Editing a nanobody against a metal ion binding protein from Didymella rabiei

The target is a Didymella rabiei protein annotated as metal ion binding, or possibly one domain of it.

Target sequence: MDDMDSLSETEIGELRAADNQYVLLLIDVHTHMFSEFLMYRGSQMVGRKDMRGRLHDAVKHHTDKLDPSVSATCRVVVRGYYDIEALAEPMRDRVPRFAATLSAMDPYFDFTYVLGEAAVEQKIVDLYSAVTKDENCKHILLAA

Starting nanobody, numbered sequentially along the chain: EVQLVESGGGLVQAGGSLRLSCVASGISFSIIEMAWYRQPPGNERDWVATIILRQTTYADSVKGRFTVSRDNAKNTLYLQMNSLEPEDTATYYCWDNANKIWGQGTLVTVSS

Backbone model:
């Protein structure tokens, strides 16, 4: 019998849940909060800290204020959505490049285009509704 | 510390109107799902309305009379209550479903 047999099913479940905890950041890329600073400045900076690190820092800072009990090793999951036809220059060029860069650098970050402004909102609502009852998802944040 | 603070409650005559506010403080991000609940004196807390982004739903008892809205720049959720009736008398609470946070409540009394 392995060493886990000495633990109750409840204790095992708690250990596994702690290993998989995350905070979800949902982004409507069209909002000023995210697109003006992180996307523009991040594409001009060298190193992961300037793009990925800023997102991690912002989420961790907010989560620490929101709920100090969240583990310091809790993962940050980022899902961003945009309507590529609604973007104006220079963002029509910058947003897809930024999205590809972040998605390549971090397996928990993914940015996806959709067609239509209502589709961005509906995609965010759909994902929120799917994960809101996931006990491993400690908080869901919105950049809008 | 993140807090939700309701305000705008008070005494109003039947048929009147009142606007409640729920301000989220200590946050750097918008709250995706917010709801209003109410607790009549001596009764259970009842759901009133929910807003997810801009999509709203209402309890049957308040449809057409109450309107929920939000101002993300101010981190504020609103409940506009029109055509108030004595049975609307309750303590009204806002609820952040994504982060499991209740406000402390604001009392609304509707006199006949």
């Amino acid at each position: 019998m392995d060493d886990m047999d000495s633990l109750s099913e409840t204790e095992i479940g708690e250990l596994r849940a702690a290993d998989n905890q995350y905070v979800l950041l949902l982004i409507d890329v069209h909002t000023h909060m995210f697109s003006e600073f992180l996307m523009y400045r991040g594409s001009q900076m060298v190193g992961r800290k300037d793009m990925r690190g800023r997102l991690h820092d912002a989420v961790k800072h907010h989560t620490d204020k929101l709920d100090p009990s969240v583990s310091a090793t809790c993962r940050v999951v980022v899902r961003g959505y945009y309507d590529i036809e609604a973007l104006a220059e220079p963002m029509r060029d910058r947003v897809p490049r930024f999205a590809a860069t972040l998605s390549a650098m971090d397996p928990y970050f993914d940015f996806t285009y959709v067609l239509g402004e209502a589709a961005v909102e509906q995609k965010i609502v759909d994902l929120y509704s799917a994960v809101t009852k996931d006990e491993n998802c400690k908080h869901i944040l919105l950049a809008a | 510390e993140v807090q939700l603070v309701e305000s705008g409650g008070g005494l109003v005559q039947a048929g009147g109107s009142l606007r409640l506010s729920c301000v989220a403080s200590g946050i750097s991000f918008s709250i995706i799902e917010m709801a209003w609940y109410r607790q009549p004196p001596g009764n259970e807390r009842d759901w009133v309305a929910t807003i997810i982004l801009r999509q709203t739903t209402y309890a049957d008892s308040v449809k057409g009379r109450f309107t929920v809205s939000r101002d993300n720049a101010k981190n504020t959720l609103y409940l506009q209550m029109n055509s108030l009736e004595p049975e609307d008398t309750a303590t009204y609470y806002c609820w952040d479903n994504a982060n499991k946070i209740w406000g402390q409540g604001t009392l609304v009394t509707v006199s006949s």

All structures and binding outcomes here come from a prediction model, and none has been measured.

Step 1. The edit is A98G, in CDR3, where the alanine rests against target Y128. Predicted binding is stronger, and the edited design becomes the incumbent. The G98 backbone hydrogen-bonds to target Y128 and to the backbone of target I140. Elsewhere, binder I32 reaches target L26, while binder R54 loses a backbone hydrogen bond to target E121. Removing the methyl group probably lets the loop settle against the target strand that carries I140.

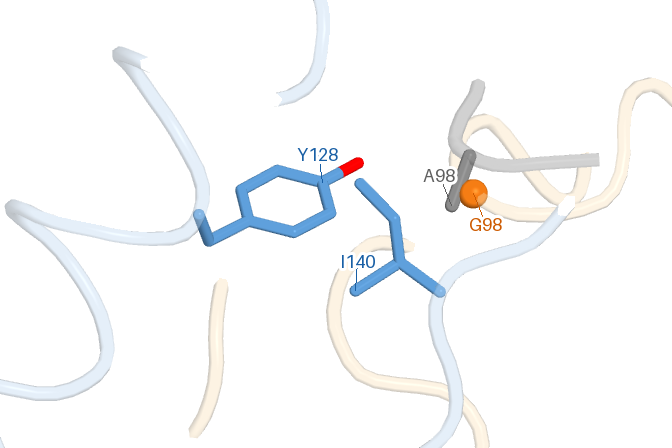
Binder edit A98G beside target Y128 and I140, with the old side chain gray, the new one orange and target residues blue. Throughout, dashed lines are the polar contacts of just the one model drawn; the text counts only contacts that most of the models share.

Step 2. N97H replaces a CDR3 asparagine that hydrogen-bonds to target Y128. The result is a predicted loss, so N97 stays. The histidine only grazes target Y128 and T132, and binder I32 loses contact with target L26. The rigid ring probably cannot put a polar atom where the small amide does.

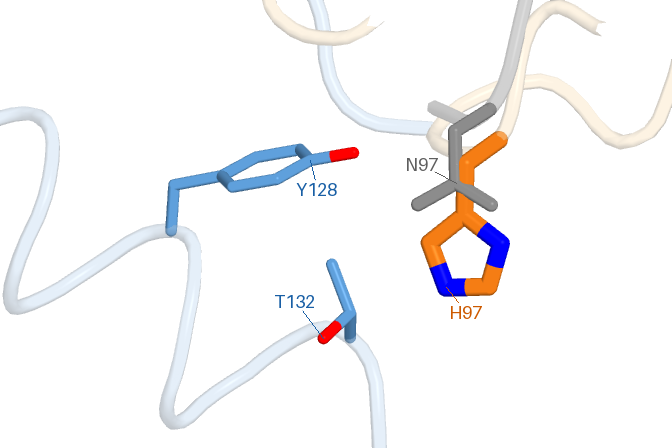
Binder edit N97H near target Y128 and T132.

Step 3. S28T alters a CDR1 serine in faint contact with target M33 and H62. Predicted binding is about the same, and the incumbent stands. The threonine lies against target H62 and hydrogen-bonds to it through the backbone, but these contacts bring no evident benefit.

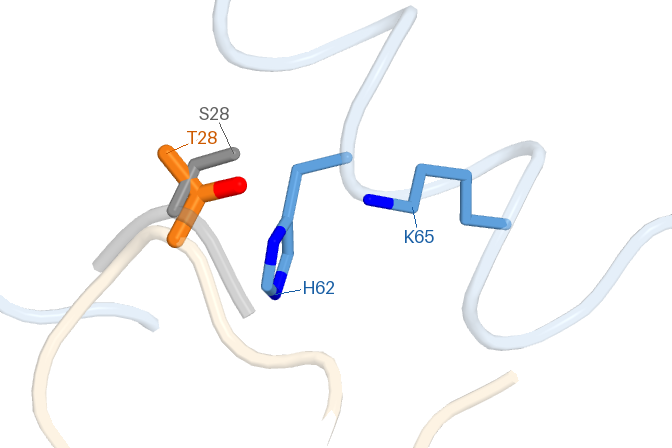
Binder edit S28T with target H62 and K65.

Step 4. S30A and N97Y come together. In CDR1, S30 touches target L142 and pairs with it backbone to backbone, while N97 bonds to target Y128. Predicted binding is far weaker, and both edits are dropped. The model cannot place this binder reliably, so there are no new contacts to read. A ring at 97 would fit the loss in step 2, but the missing serine hydroxyl could also matter.

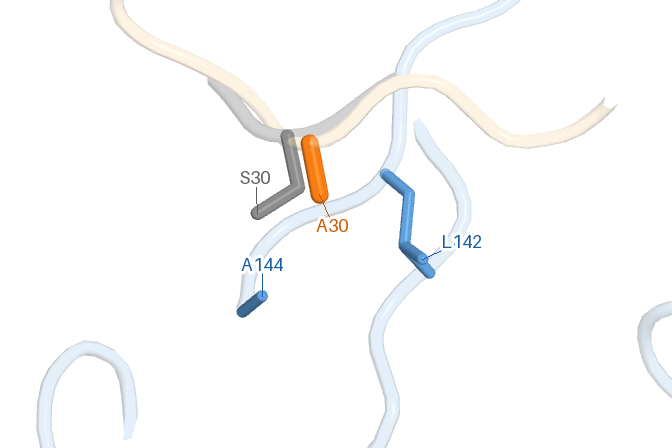
Binder edit S30A beside target L142 and A144.

Step 5. N97D and G98D put adjacent aspartates into CDR3, replacing the asparagine bonded to target Y128 and the glycine whose backbone bonds to target Y128 and I140. A large predicted loss follows, and neither is kept. The predicted complex is too uncertain to interpret. Burying negative charges or crowding the glycine's position could be responsible, but the edits cannot be separated.

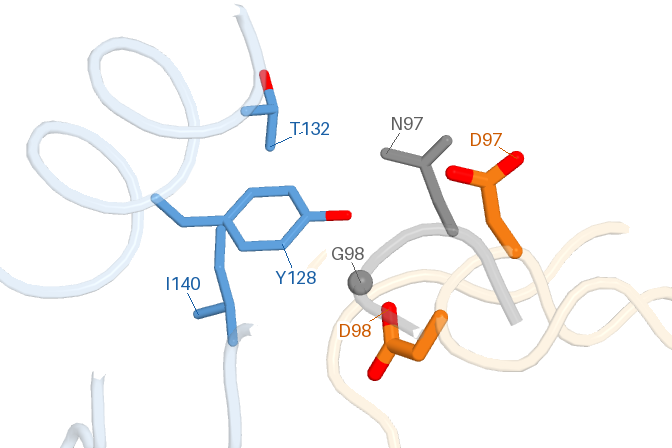
Binder edits N97D and G98D near target Y128, T132 and I140.

Step 6. I27Y and I32L both change CDR1. I27 leans on target H62, and I32 sits against target L26, Y128 and L142. This pair gives a predicted gain and enters the incumbent. Y27 still meets target H62, and L32 keeps target Y128 and L142 but lets go of L26. Binder V2, in the framework, picks up target K65. An aromatic ring may suit the histidine, or leucine may fit its hydrophobic patch more easily, but neither edit can be credited alone.

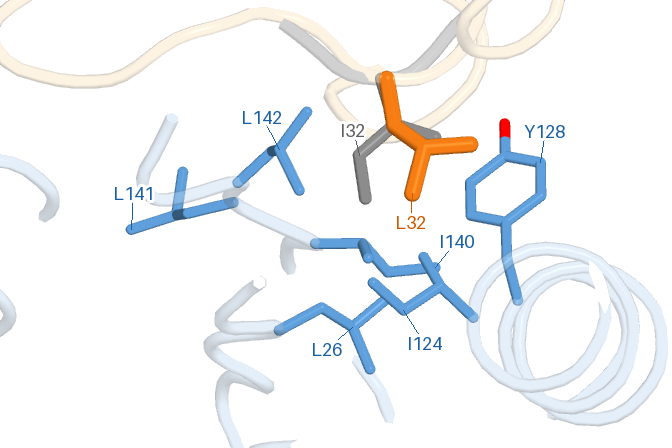
Binder edit I32L among target L26, I124, Y128, I140, L141 and L142.

Step 7. The edits are G26T in CDR1 and R54H in CDR2. The glycine skims target H62 and K65, and the arginine forms a salt bridge with target E121. Predicted binding is essentially unchanged, so both are set aside. The T26 backbone bonds to target K65, and H54 hydrogen-bonds to target E121. Binder Q3 and Y27 reach target L66, while binder V2 leaves target K65 and L66, and binder Q55 loses its bond to target Q122. These exchanges may roughly cancel.

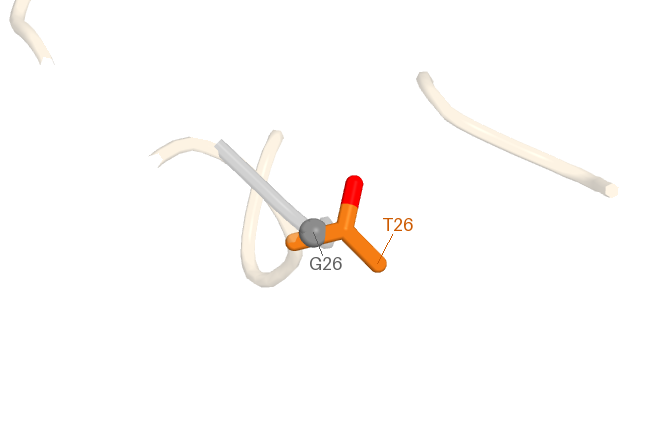
Binder edit G26T, with no target residue near enough to be drawn.

Step 8. G98Y puts a large aromatic side chain where the glycine pairs with the backbone of target I140. Predicted binding is much weaker, and G98 remains. The tyrosine touches target Y128, T132, K138, H139 and I140, and bonds to the backbone of target C137. However, the backbone pairing disappears, as do the bond from binder N97 to target Y128 and the packing of binder N99 against target H139. The bulk probably pushes the loop out of position, which the added contacts cannot offset.

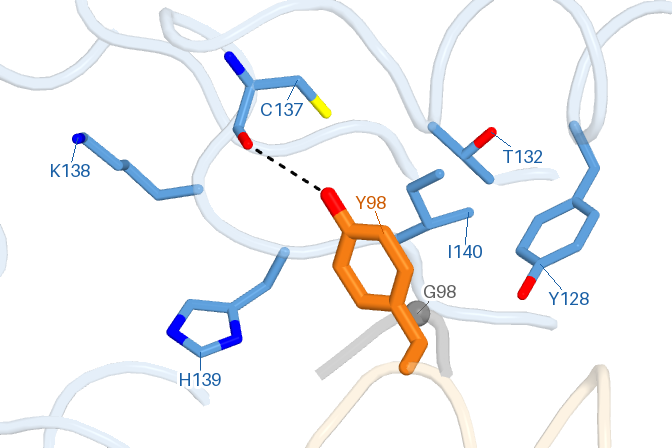
Binder edit G98Y with target Y128, T132, C137, K138, H139 and I140.

Step 9. L53Y changes a CDR2 leucine nestled among target E121, I124, V125 and L142. There is no appreciable predicted change, and the leucine is retained. The tyrosine keeps target E121 and I124, gives up V125 and L142, reaches A144 and hydrogen-bonds to D28. Binder R54 also settles against target E121. The new contacts seem only to replace the hydrophobic ones lost.

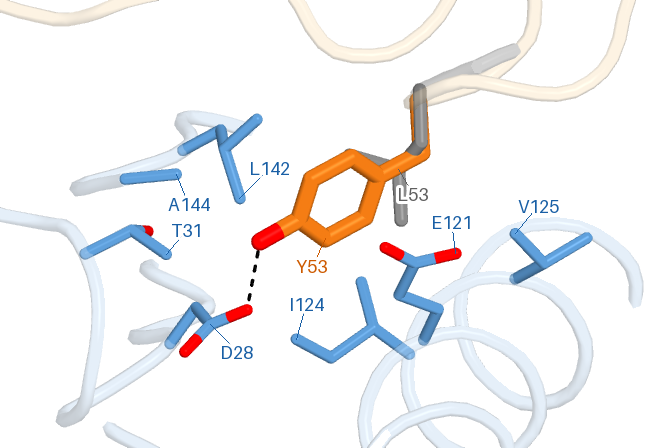
Binder edit L53Y amid target D28, E121, I124, V125, L142 and A144.

Step 10. L32V shortens the CDR1 side chain that lies against target Y128 and L142. Predicted binding is stronger, and V32 joins G98 and Y27 in the incumbent. Valine touches the same target residues, so the contacts do not explain the gain. A smaller hydrophobic group may fit there with less strain.

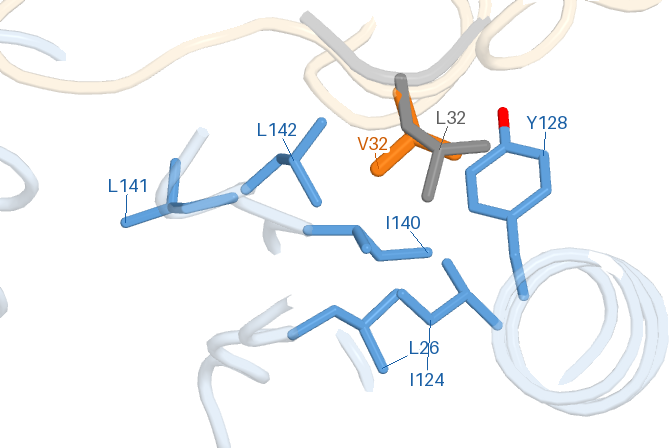
Binder edit L32V among target L26, I124, Y128, I140, L141 and L142.

Step 11. R54S removes the CDR2 arginine salt-bridged to target E121. Predicted binding holds level, and the incumbent keeps R54. Serine hydrogen-bonds to target E121 through both side chain and backbone. As with the histidine in step 7, a neutral polar contact appears able to stand in for the charge pair.

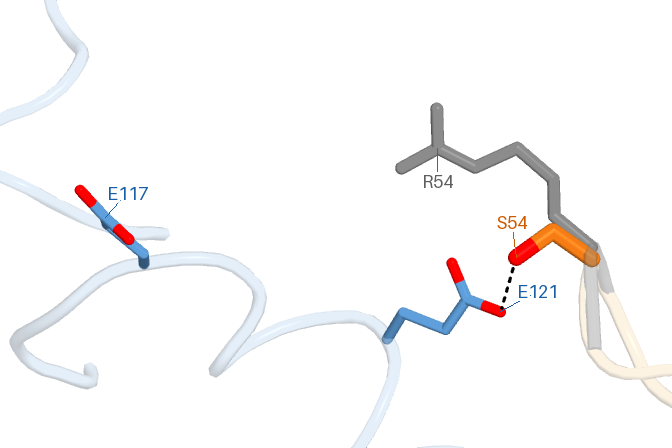
Binder edit R54S near target E117 and E121.

Step 12. N99I replaces a CDR3 asparagine that lies against target H139 and hydrogen-bonds to it and to the backbone of target I140. The predicted loss is large, and the edit is discarded. Isoleucine touches target L66 and H139 but makes neither bond. In CDR1, binder Y27 loses contact with target H62, and binder S28 loses its backbone bond to it. The amide probably anchors the loop in a way that a nonpolar side chain cannot.

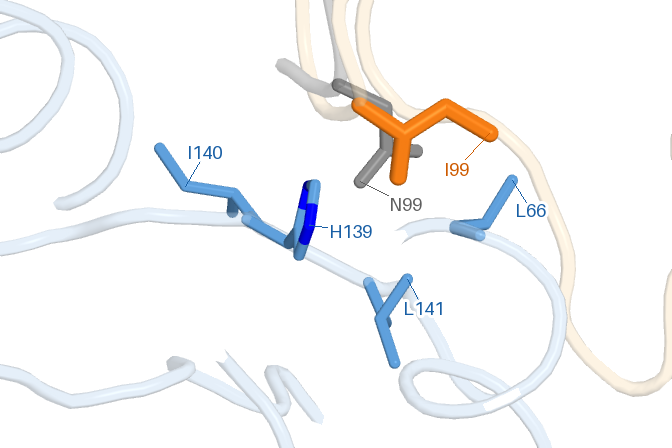
Binder edit N99I with target L66, H139, I140 and L141.

Step 13. G26Q adds a side chain to the CDR1 glycine, whose backbone in the current incumbent bonds to target K65. Predicted binding hardly moves, so G26 stays. The glutamine loses that bond and only brushes target H62 and K65, suggesting that this position contributes little.

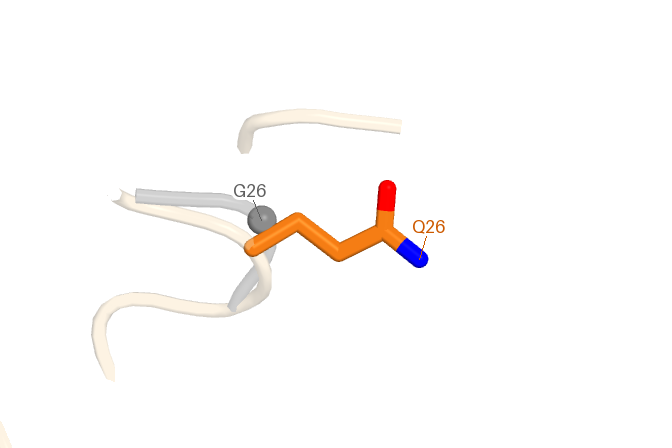
Binder edit G26Q, with no target residue within drawing range.

Step 14. S28T is combined with R54S. S28 now touches target H62, bonds to it through the backbone and also bonds to target K65, while R54 pairs with target E121. The outcome is a predicted tie, leaving the incumbent in place. T28 keeps the H62 contacts but loses the K65 bond, and S54 again hydrogen-bonds to E121. This agrees with the neutral result for each edit alone.

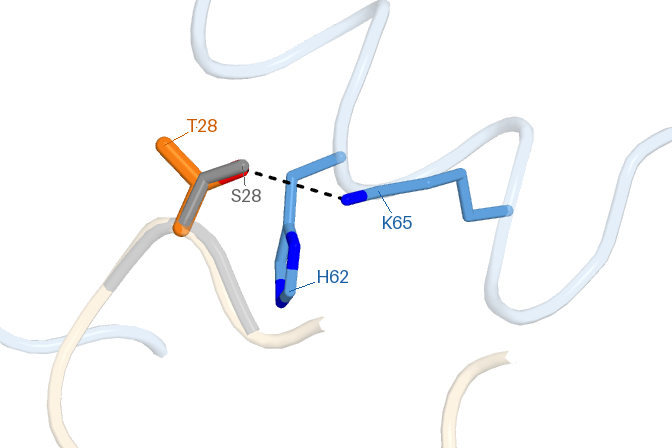
Binder edit S28T beside target H62 and K65.

Step 15. Y27I restores the starting isoleucine, alongside N97H. Y27 rests on target H62, and N97 now hydrogen-bonds to target Y128 and T132. Predicted binding is far weaker, and neither edit is carried forward. I27 still touches target H62, though binder S28 no longer lies against it. H97 meets target T132 but forms neither bond. Step 2 makes the histidine a likely contributor, while the share due to Y27I is unknown.

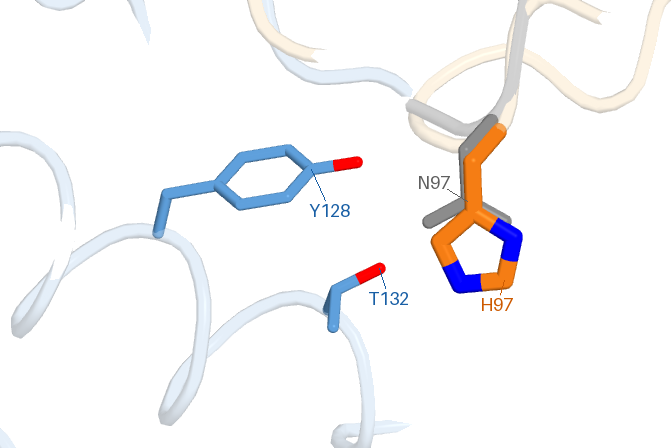
Binder edit N97H beside target Y128 and T132.

Step 16. S28T is paired with I101L. S28 engages target H62 and K65, and I101, in CDR3, has only glancing contact with target L66. With predicted binding much the same, both are left out. T28 again keeps H62 without the K65 bond, and L101 stays at the fringe. Binder V2 gains target H62, and binder G26 loses its bond to target K65. The bonds to this lysine appear dispensable.

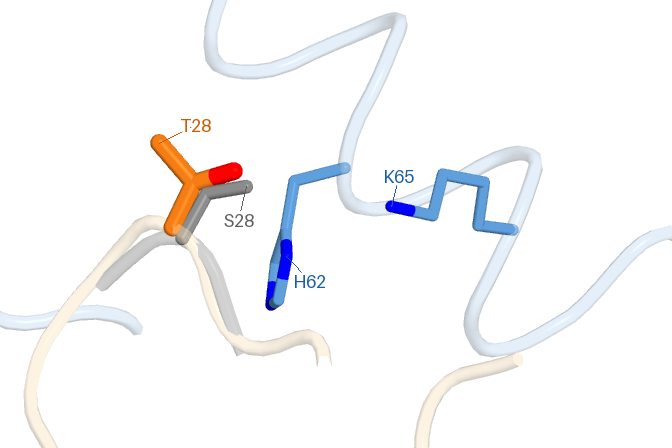
Binder edit S28T next to target H62 and K65.

Step 17. I101L is tried alone, changing the isoleucine that grazes target L66. It brings neither a predicted gain nor a loss, and I101 is kept. Leucine is just as loosely engaged, so side-chain branching probably matters little here.

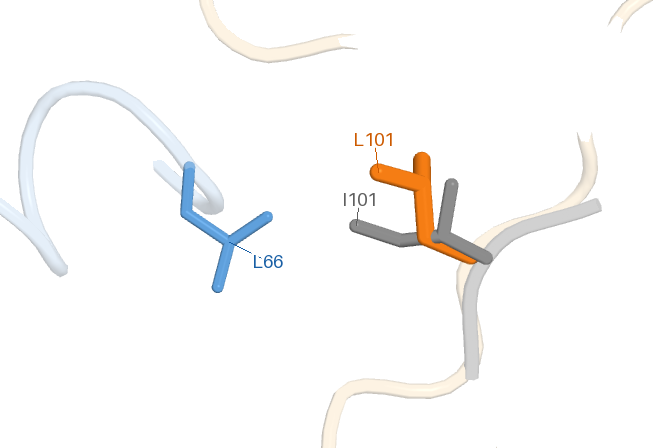
Binder edit I101L near target L66.

The best design is the incumbent from step 10, carrying I27Y, I32V and A98G. Its predicted binding is far stronger than the starting nanobody's, and its interface is modelled with confidence.

Final sequence: EVQLVESGGGLVQAGGSLRLSCVASGYSFSIVEMAWYRQPPGNERDWVATIILRQTTYADSVKGRFTVSRDNAKNTLYLQMNSLEPEDTATYYCWDNGNKIWGQGTLVTVSS

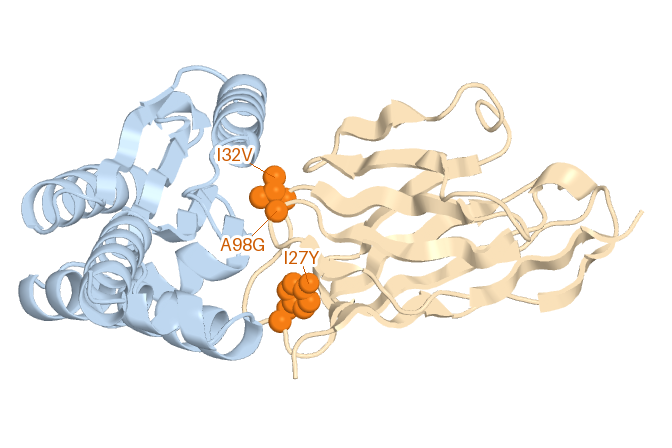
The final complex, with the target pale blue, the binder pale orange and the side chains that differ from the start as orange spheres.

The predictions favor a binder that lies close along the target strand from H139 to L142 and engages the neighboring helices. In CDR3, they favor glycine at 98, whose backbone pairs with target I140, flanked by asparagines: N97 bonding to target Y128 and T132, and N99 to target H139 and I140.

In CDR1, they favor a compact hydrophobic valine at 32, against target Y128 and L142. Tyrosine at 27 and serine at 30 are worth keeping, though neither is tested alone. Binder F29 sits among target L25, A58, V59, H62, L141 and L142, and binder E33 bonds to target Y128. Both look important from their contacts, but neither is edited.

There is more freedom elsewhere. Binder position 53 accepts leucine or tyrosine, 54 accepts a charged or neutral polar partner for target E121, and the substitutions tried at 26, 28 and 101 make little difference. The changes to avoid are rings at 97, bulk at 98, paired aspartates at 97 and 98, and a nonpolar side chain at 99, all of which accompany weaker predicted binding.